Side-chain replacements in a minibinder against ATP synthase subunit delta

The target was bacterial ATP synthase subunit delta.

Target sequence: MSTSAIAKRYARALVGIGAERKLVDQFGKELAQVRQAFASEAFLRLILESPTFPLAKKSAILADLVETLKLSEGMRAFLGLLLEKDRLSFLEQITETYRELADDMAGVQRARVISAAELDADQQKAIRECLEKQTGKTIELTVDVDPELIGGIQVEIGGRLFDACLKTQLKRIEDTLKKG

Starting binder sequence: GRSRSSSMSARERRFMLKVYSFLLEFLQLQLAEARRARARASGRERRRLSRRIRRLRSMIATARRKYRAAKAA

Co-folded model of the target and the binder:
């Protein structure tokens, strides 16, 4: 069974529990907190993923992490299962797959705008409305400012840069940004 | 070194000190084992163990630095 298939199985199970208990958003946020803790300290991953470090000590470290991050009982149980099954190495992919499943459930598409200058509320609304029309989904927009950006503005959806169909509308916003 | 822009609570600091302490204990046991094995080895196996010992010592040094930094904060 592929790594993707294993991660998908765990993510689906957690989404299902979340949907039943109305905790889908909370579990998503809690997964992101754990991902960030692992990203901030590689030694934490090293310990928890090591086959030679005793399970009892790994369990104690995990319990302390759950307490430190104030994670829900549902998330505590889920992470405990991953540890018991030696599946914490899949956490990154489980987190990504969980977010995709949760977004699909809610009819949400995430989009990232990279702009040479800050965008006001009207400009953000225009981008959101364009993307909603094209995708049929609710858009969660994140705006990053990069003054070095050639072309003035880019839109990224699902990790891909958006193509020519949106280009005309981005051009109009780019022209507005340059009129300052 | 770790960026100093990051601020930790006392609870988070205590947690990280525990992590580094467990890691150091683990790595020191692995280092002792590797040194004993190297003492009995020759040829290719001895060279492999020497590389492993160097990696373990580097990790121990890094973990000690992180421990001291977290304790001083």
């Amino acid at each position: 069974m592929s790594t993707s298939a294993i991660a998908k199985r765990y993510a689906r199970a957690l989404v299902g529990i979340g949907a039943e208990r109305k905790l889908v958003d909370q579990f998503g946020k809690e997964l992101a907190q754990v991902r960030q803790a692992f990203a901030s300290e590689a030694f934490l991953r090293l310990i928890l993923e090591s086959p030679t470090f005793p399970l009892a000590k790994k369990s104690a470290i995990l319990a302390d992490l759950v307490e430190t991050l104030k994670l829900s009982e549902g998330m505590r149980a889920f992470l405990g299962l991953l540890l018991e099954k030696d599946r914490l190495s899949f956490l990154e992919q489980i987190t990504e797959t969980y977010r995709e499943l949760a977004d699909d459930m809610a009819g949400v598409q995430r989009a990232r705008v990279i702009s040479a200058a800050e965008l006001d509320a009207d400009q953000q609304k225009a981008i959101r409305e364009c993307l909603e029309k094209q995708t049929g989904k609710t858009i969660e927009l994140t705006v990053d400012v990069d003054p070095e950006l050639i072309g003035g503005i880019q839109v990224e959806i699902g990790g891909r840069l958006f193509d020519a169909c949106l280009k005309t509308q981005l051009k109009r916003i780019e022209d507005t940004l340059k009129k300052g | 070194g770790r960026s100093r822009s990051s601020s930790m609570s006392a609870r988070e600091r205590r947690f990280m000190l525990k992590v580094y302490s467990f890691l150091l204990e683990f790595l020191q046991l692995q280092l002792a084992e590797a040194r004993r094995a190297r003492a009995r080895a020759s040829g290719r196996e001895r060279r492999r163990l020497s590389r492993r010992i160097r990696r373990l010592r580097s990790m121990i040094a890094t973990a000690r630095r992180k421990y001291r930094a977290a304790k001083a904060a």

All structures and binding outcomes described here were predicted by computation, not measured.

The first variant combined Phe22→Tyr, Phe26→Gln and Ala63→Met in the binder. Phe22 had rested on target Phe53 and Ile61, Phe26 on target Thr52 and Phe53, and Ala63 on target Phe43. Computed binding went down relative to the starting design. No reliable pose emerged, although added polarity near target Phe53 or crowding at target Phe43 may have contributed.

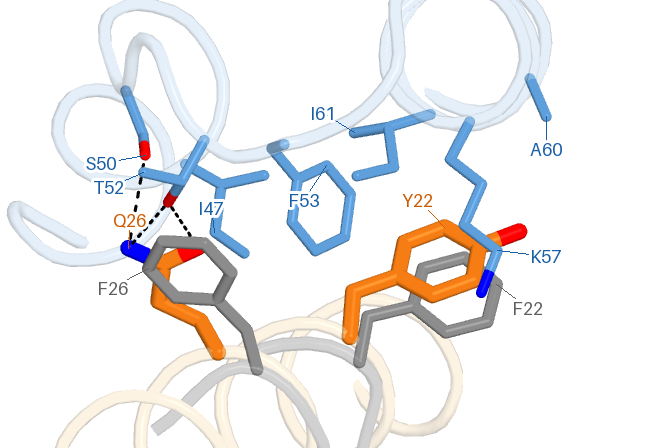
Phe22→Tyr and Phe26→Gln near target Thr52, Phe53 and Ile61, with old side chains gray, new ones orange and target residues blue. Dashes in these pictures mark polar contacts in a single prediction; the discussion ignores those that don't recur across predictions.

Phe15→Leu, Thr62→Trp and Lys66→Tyr were next applied to the starting design. Phe15 had contacted target Leu44, Ile61, Asp64 and Leu65. Thr62 and Lys66 had flanked target Phe43, with Lys66 also forming a salt bridge to target Glu41. The set was computed to be unfavorable, and its placement was uncertain. Tyrosine could not preserve that salt bridge, one possible cause.

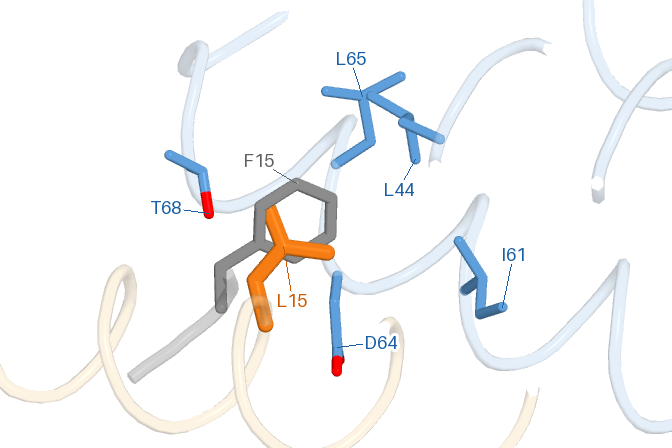
Phe15→Leu beside target Leu44, Ile61, Asp64 and Leu65.

Met16→Phe, Tyr20→Ala and Lys66→Arg changed binder residues that all touched target Glu41, through packing, a hydrogen bond and a salt bridge, respectively. Tyr20 and Lys66 also lay against target Phe43. The replacements were predicted to diminish binding and gave no dependable pose. Losing the hydroxyl and ring of Tyr20 was a plausible cost.

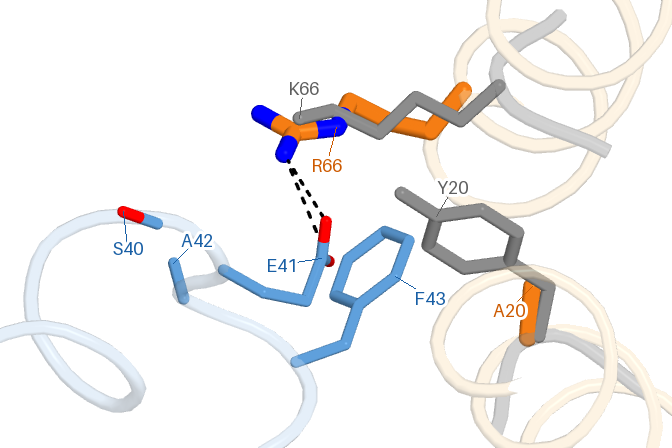
Lys66→Arg and Tyr20→Ala near target Glu41 and Phe43.

Phe15→Tyr and Phe22→Met altered the binder rings on either side of target Ile61, the former also touching target Leu44, Asp64 and Leu65, the latter target Phe53. Computed binding went down, and the starting design remained the running best. The new contacts were unresolved, but a hydroxyl may have been poorly suited to the target's leucines.

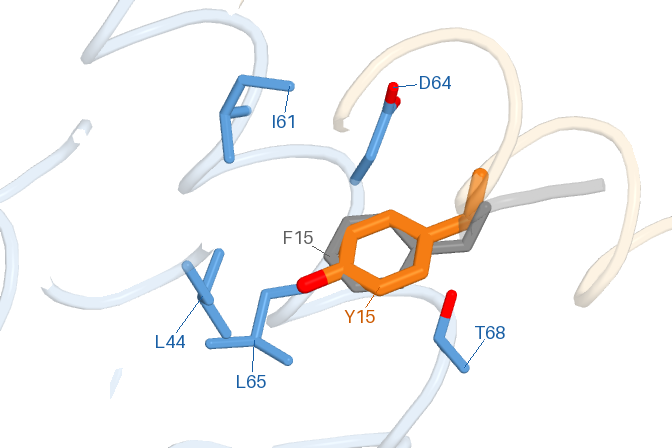
Phe15→Tyr beside target Leu44, Ile61 and Leu65.

Another variant carried Lys18→Arg, Val19→Thr and Phe26→His, all in the binder's first helix. Lys18 had paired with target Asp64, Val19 had grazed target Leu44, Ile47 and Ile61, and Phe26 had covered target Thr52 and Phe53. The combination was predicted to boost binding and became the running best. Arg18 kept the salt bridge and also reached target Ala60, while Thr19 and His26 retained their predecessors' contacts. Binder Glu12 displaced Arg11 as a partner of target Thr68, and binder Met59 met target Phe43, while Phe15 and Tyr20 lost some packing. The broader arginine may have helped, but no replacement could be credited alone.

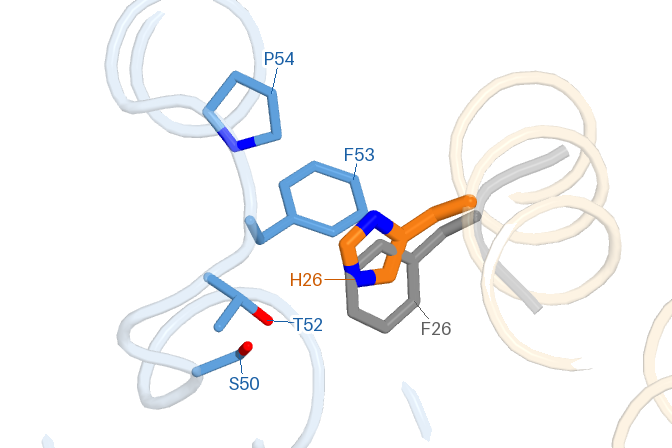
Phe26→His beside target Thr52 and Phe53.

Glu12→Asp, Phe22→Leu and Thr62→Lys were tested on this new background. Glu12 had touched target Thr68, Phe22 target Phe53, Lys57 and Ile61, and Thr62 target Phe43. Computed binding went down sharply, with no credible pose. A charge beside the target's Phe43 ring was one conceivable liability.

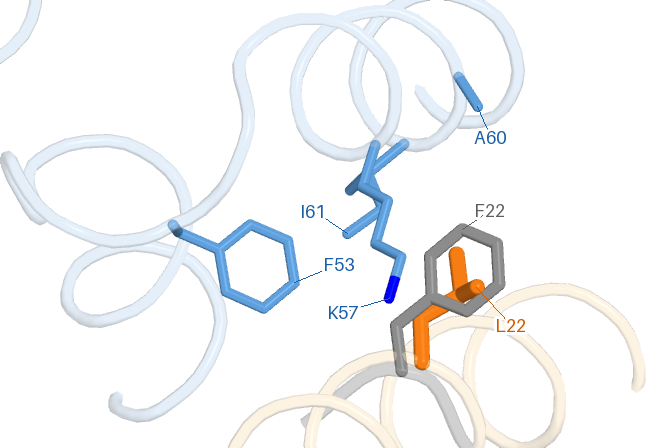
Phe22→Leu near target Phe53, Lys57 and Ile61.

Tyr20→Ser and His26→Gly removed two binder rings. Tyr20 had hydrogen-bonded to target Glu41 and leaned on target Phe43, and His26 had met target Thr52 and Phe53. The pair was computed to be strongly unfavorable. The complex could not be modelled with confidence, but such small residues probably sacrificed packing, and glycine may have loosened the helix.

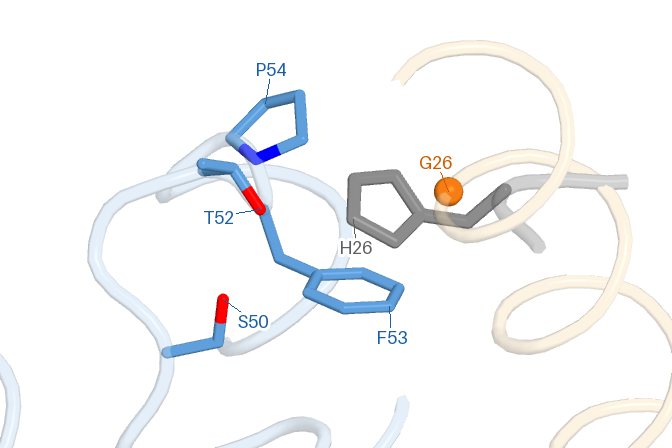
His26→Gly beside target Thr52 and Phe53.

Arg14→Lys, Arg18→Asn and Lys66→Tyr changed the binder's salt-bridging residues. Arg14 had paired with target Asp64 and Glu67, Arg18 with target Asp64, and Lys66 with target Glu41. This variant was predicted to diminish binding greatly and lacked a trustworthy pose. Removing two positive charges opposite acidic target residues was the likely explanation.

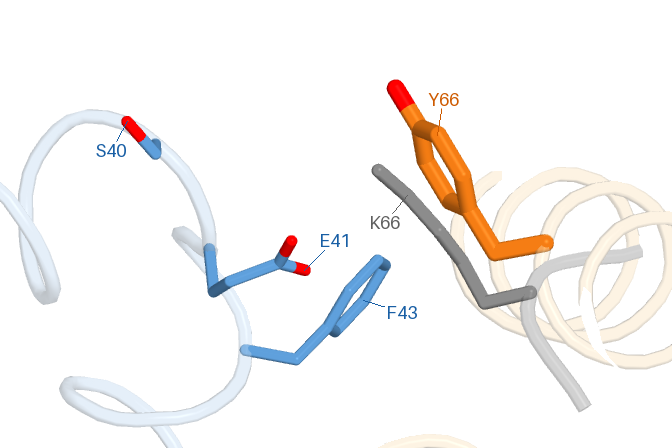
Lys66→Tyr near target Glu41 and Phe43.

Phe15→Leu was then made alone. In the running best, Phe15 had contacted target Leu44, Asp64 and Leu65. Computed binding went up substantially, and the replacement was kept. Leu15 met target Ile61, Asp64 and Leu65. Elsewhere, binder Arg18 reached target Ile61, Arg11 regained target Thr68 and Tyr20 packed against target Glu41 again, while Met59 left target Phe43. The smaller aliphatic side chain probably let the helix seat better. Its earlier setback may therefore have reflected the accompanying replacements or the different background.

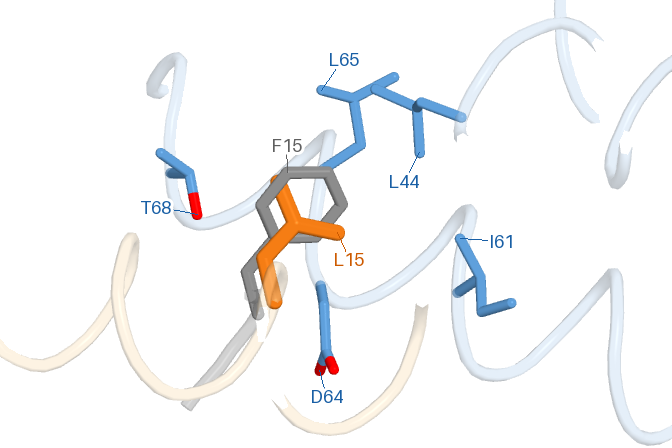
Phe15→Leu among target Leu44, Ile61, Asp64 and Leu65.

Arg14→Lys was next paired with Phe22→Thr. Arg14 had lain against target Asp64 and bridged to target Glu67, while Phe22 had spanned target Ile47, Phe53, Pro54, Lys57 and Ile61. The pair was computed to be favorable and entered the running best. Lys14 formed salt bridges with both acids, and Thr22 kept target Phe53, Lys57 and Ile61. Binder Thr19 settled onto target Leu44, while Ala63 lost target Phe43. Better charge pairing or reduced bulk could have accounted for the gain.

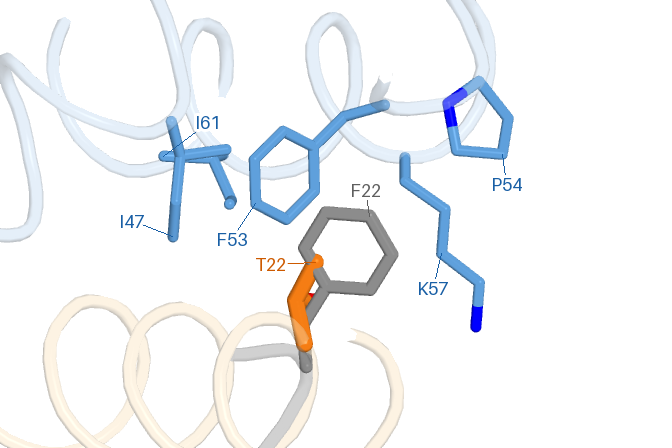
Phe22→Thr near target Phe53, Lys57 and Ile61.

Arg11→Glu reversed the charge of a binder residue that had touched target Glu67 and Thr68, made a backbone hydrogen bond to the latter and sat near target Lys70. Computed binding was essentially unchanged, and Arg11 was retained. Glu11 preserved the packing and hydrogen bond, apparently trading repulsion from target Lys70 for repulsion from target Glu67.

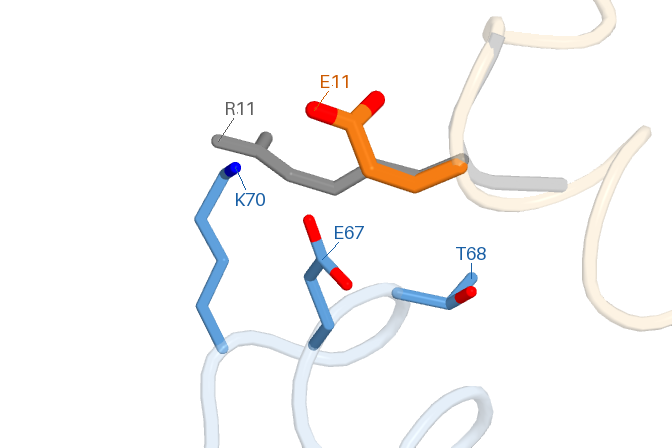
Arg11→Glu near target Glu67, Thr68 and Lys70.

Ser6→Ala, in a binder loop, and Arg40→Thr, in the first helix, involved residues with no persistent target contact. They were computed to be neutral and were not adopted. Neither new side chain engaged the target, which probably explained the result.

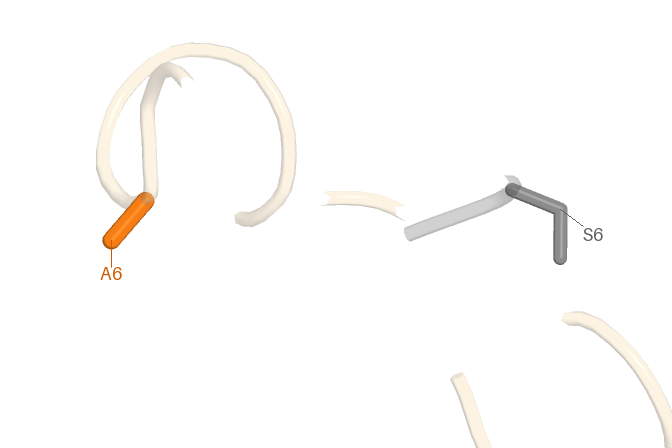
Ser6→Ala, with the old binder overlaid on the new pose and no target residue close enough to draw.

Arg18→Glu changed a binder residue that had packed along target Ala60, Ile61 and Asp64 and formed a salt bridge with the aspartate. The reversal was predicted to diminish binding and was discarded. Glu18 packed only against target Ile61 and brought a negative charge close to target Asp64, suggesting that both the charge and the reach of arginine mattered.

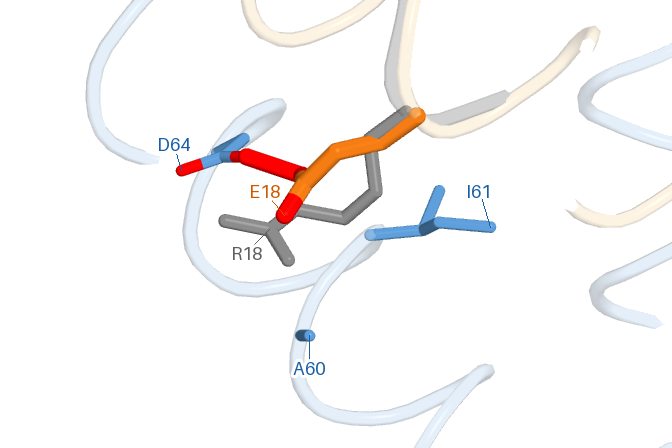
Arg18→Glu beside target Ala60, Ile61 and Asp64.

Tyr20→Pro and Leu23→Ile were combined. Tyr20 had engaged target Glu41 and Phe43, and Leu23 had rested on target Phe43 and Ile47. Computed binding went down steeply, leaving no well-defined pose. Proline probably distorted the helix besides removing the tyrosine hydrogen bond, so the effect of isoleucine remained unknown.

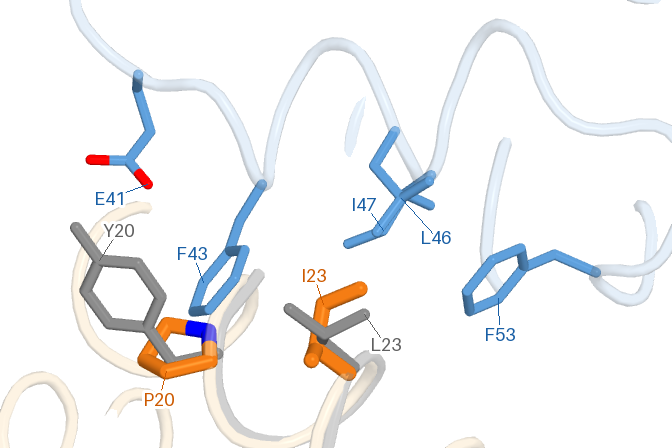
Leu23→Ile and Tyr20→Pro near target Glu41, Phe43 and Ile47.

Gly1→Asn, Arg11→Asp and Ala70→Val were also made together. Of these binder residues, only Arg11 had steadily touched the target, at Glu67 and Thr68. Computed binding hardly moved, and the running best stood. Asp11 kept the packing and backbone hydrogen bond but faced the like charge of target Glu67, while Asn1 and Val70 made no lasting contact. Position 11 again appeared tolerant of either charge.

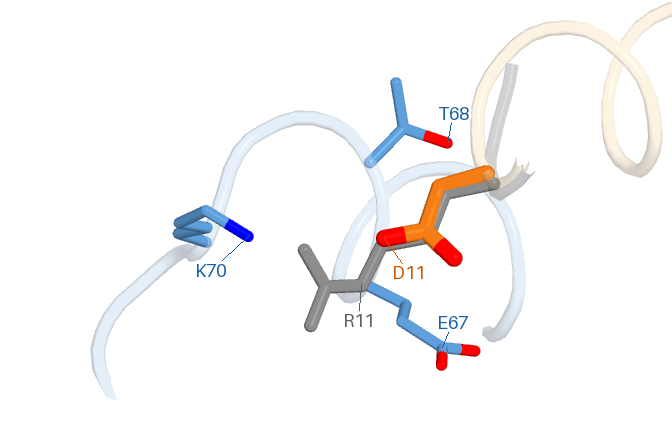
Arg11→Asp near target Glu67, Thr68 and Lys70.

The best design overall carried Arg14→Lys, Phe15→Leu, Lys18→Arg, Val19→Thr, Phe22→Thr and Phe26→His. It was predicted to bind far better than the starting design, with a confidently modelled interface.

Final binder sequence: GRSRSSSMSARERKLMLRTYSTLLEHLQLQLAEARRARARASGRERRRLSRRIRRLRSMIATARRKYRAAKAA

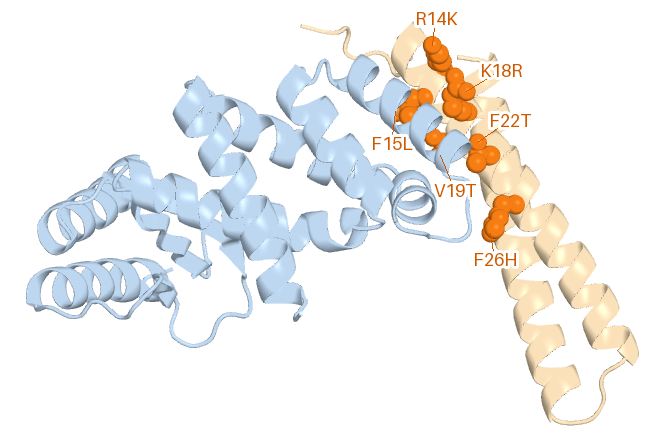
The final complex, with the target pale blue, the binder pale orange and side chains that differ from the start as orange spheres.

The predictions favored a binder helix that covered the target's hydrophobic surface and paired with the charges around it. The clearest preferences, from single replacements, were leucine over phenylalanine at binder position 15, against target Leu44, Ile61 and Leu65, and arginine over glutamate at position 18, opposite target Asp64. The favored design also placed binder Lys14 by target Asp64 and Glu67, Glu25 by target Lys57, and Lys66 by target Glu41. Compact threonines at binder positions 19 and 22 accompanied Leu23 on target Phe43 and Ile47, and His26 hydrogen-bonded to target Thr52. Binder Met16, Tyr20 and Thr62 completed the patch around target Glu41 and Phe43.

The predictions argued against an acid at binder position 18. They also disfavored removing the Tyr20 ring, placing tyrosine at 66, tryptophan or lysine at 62, or proline or glycine in the contact helix, although these were tested only in combinations. Binder positions 1, 6, 11, 40 and 70 tolerated the replacements tried, with no predicted gain.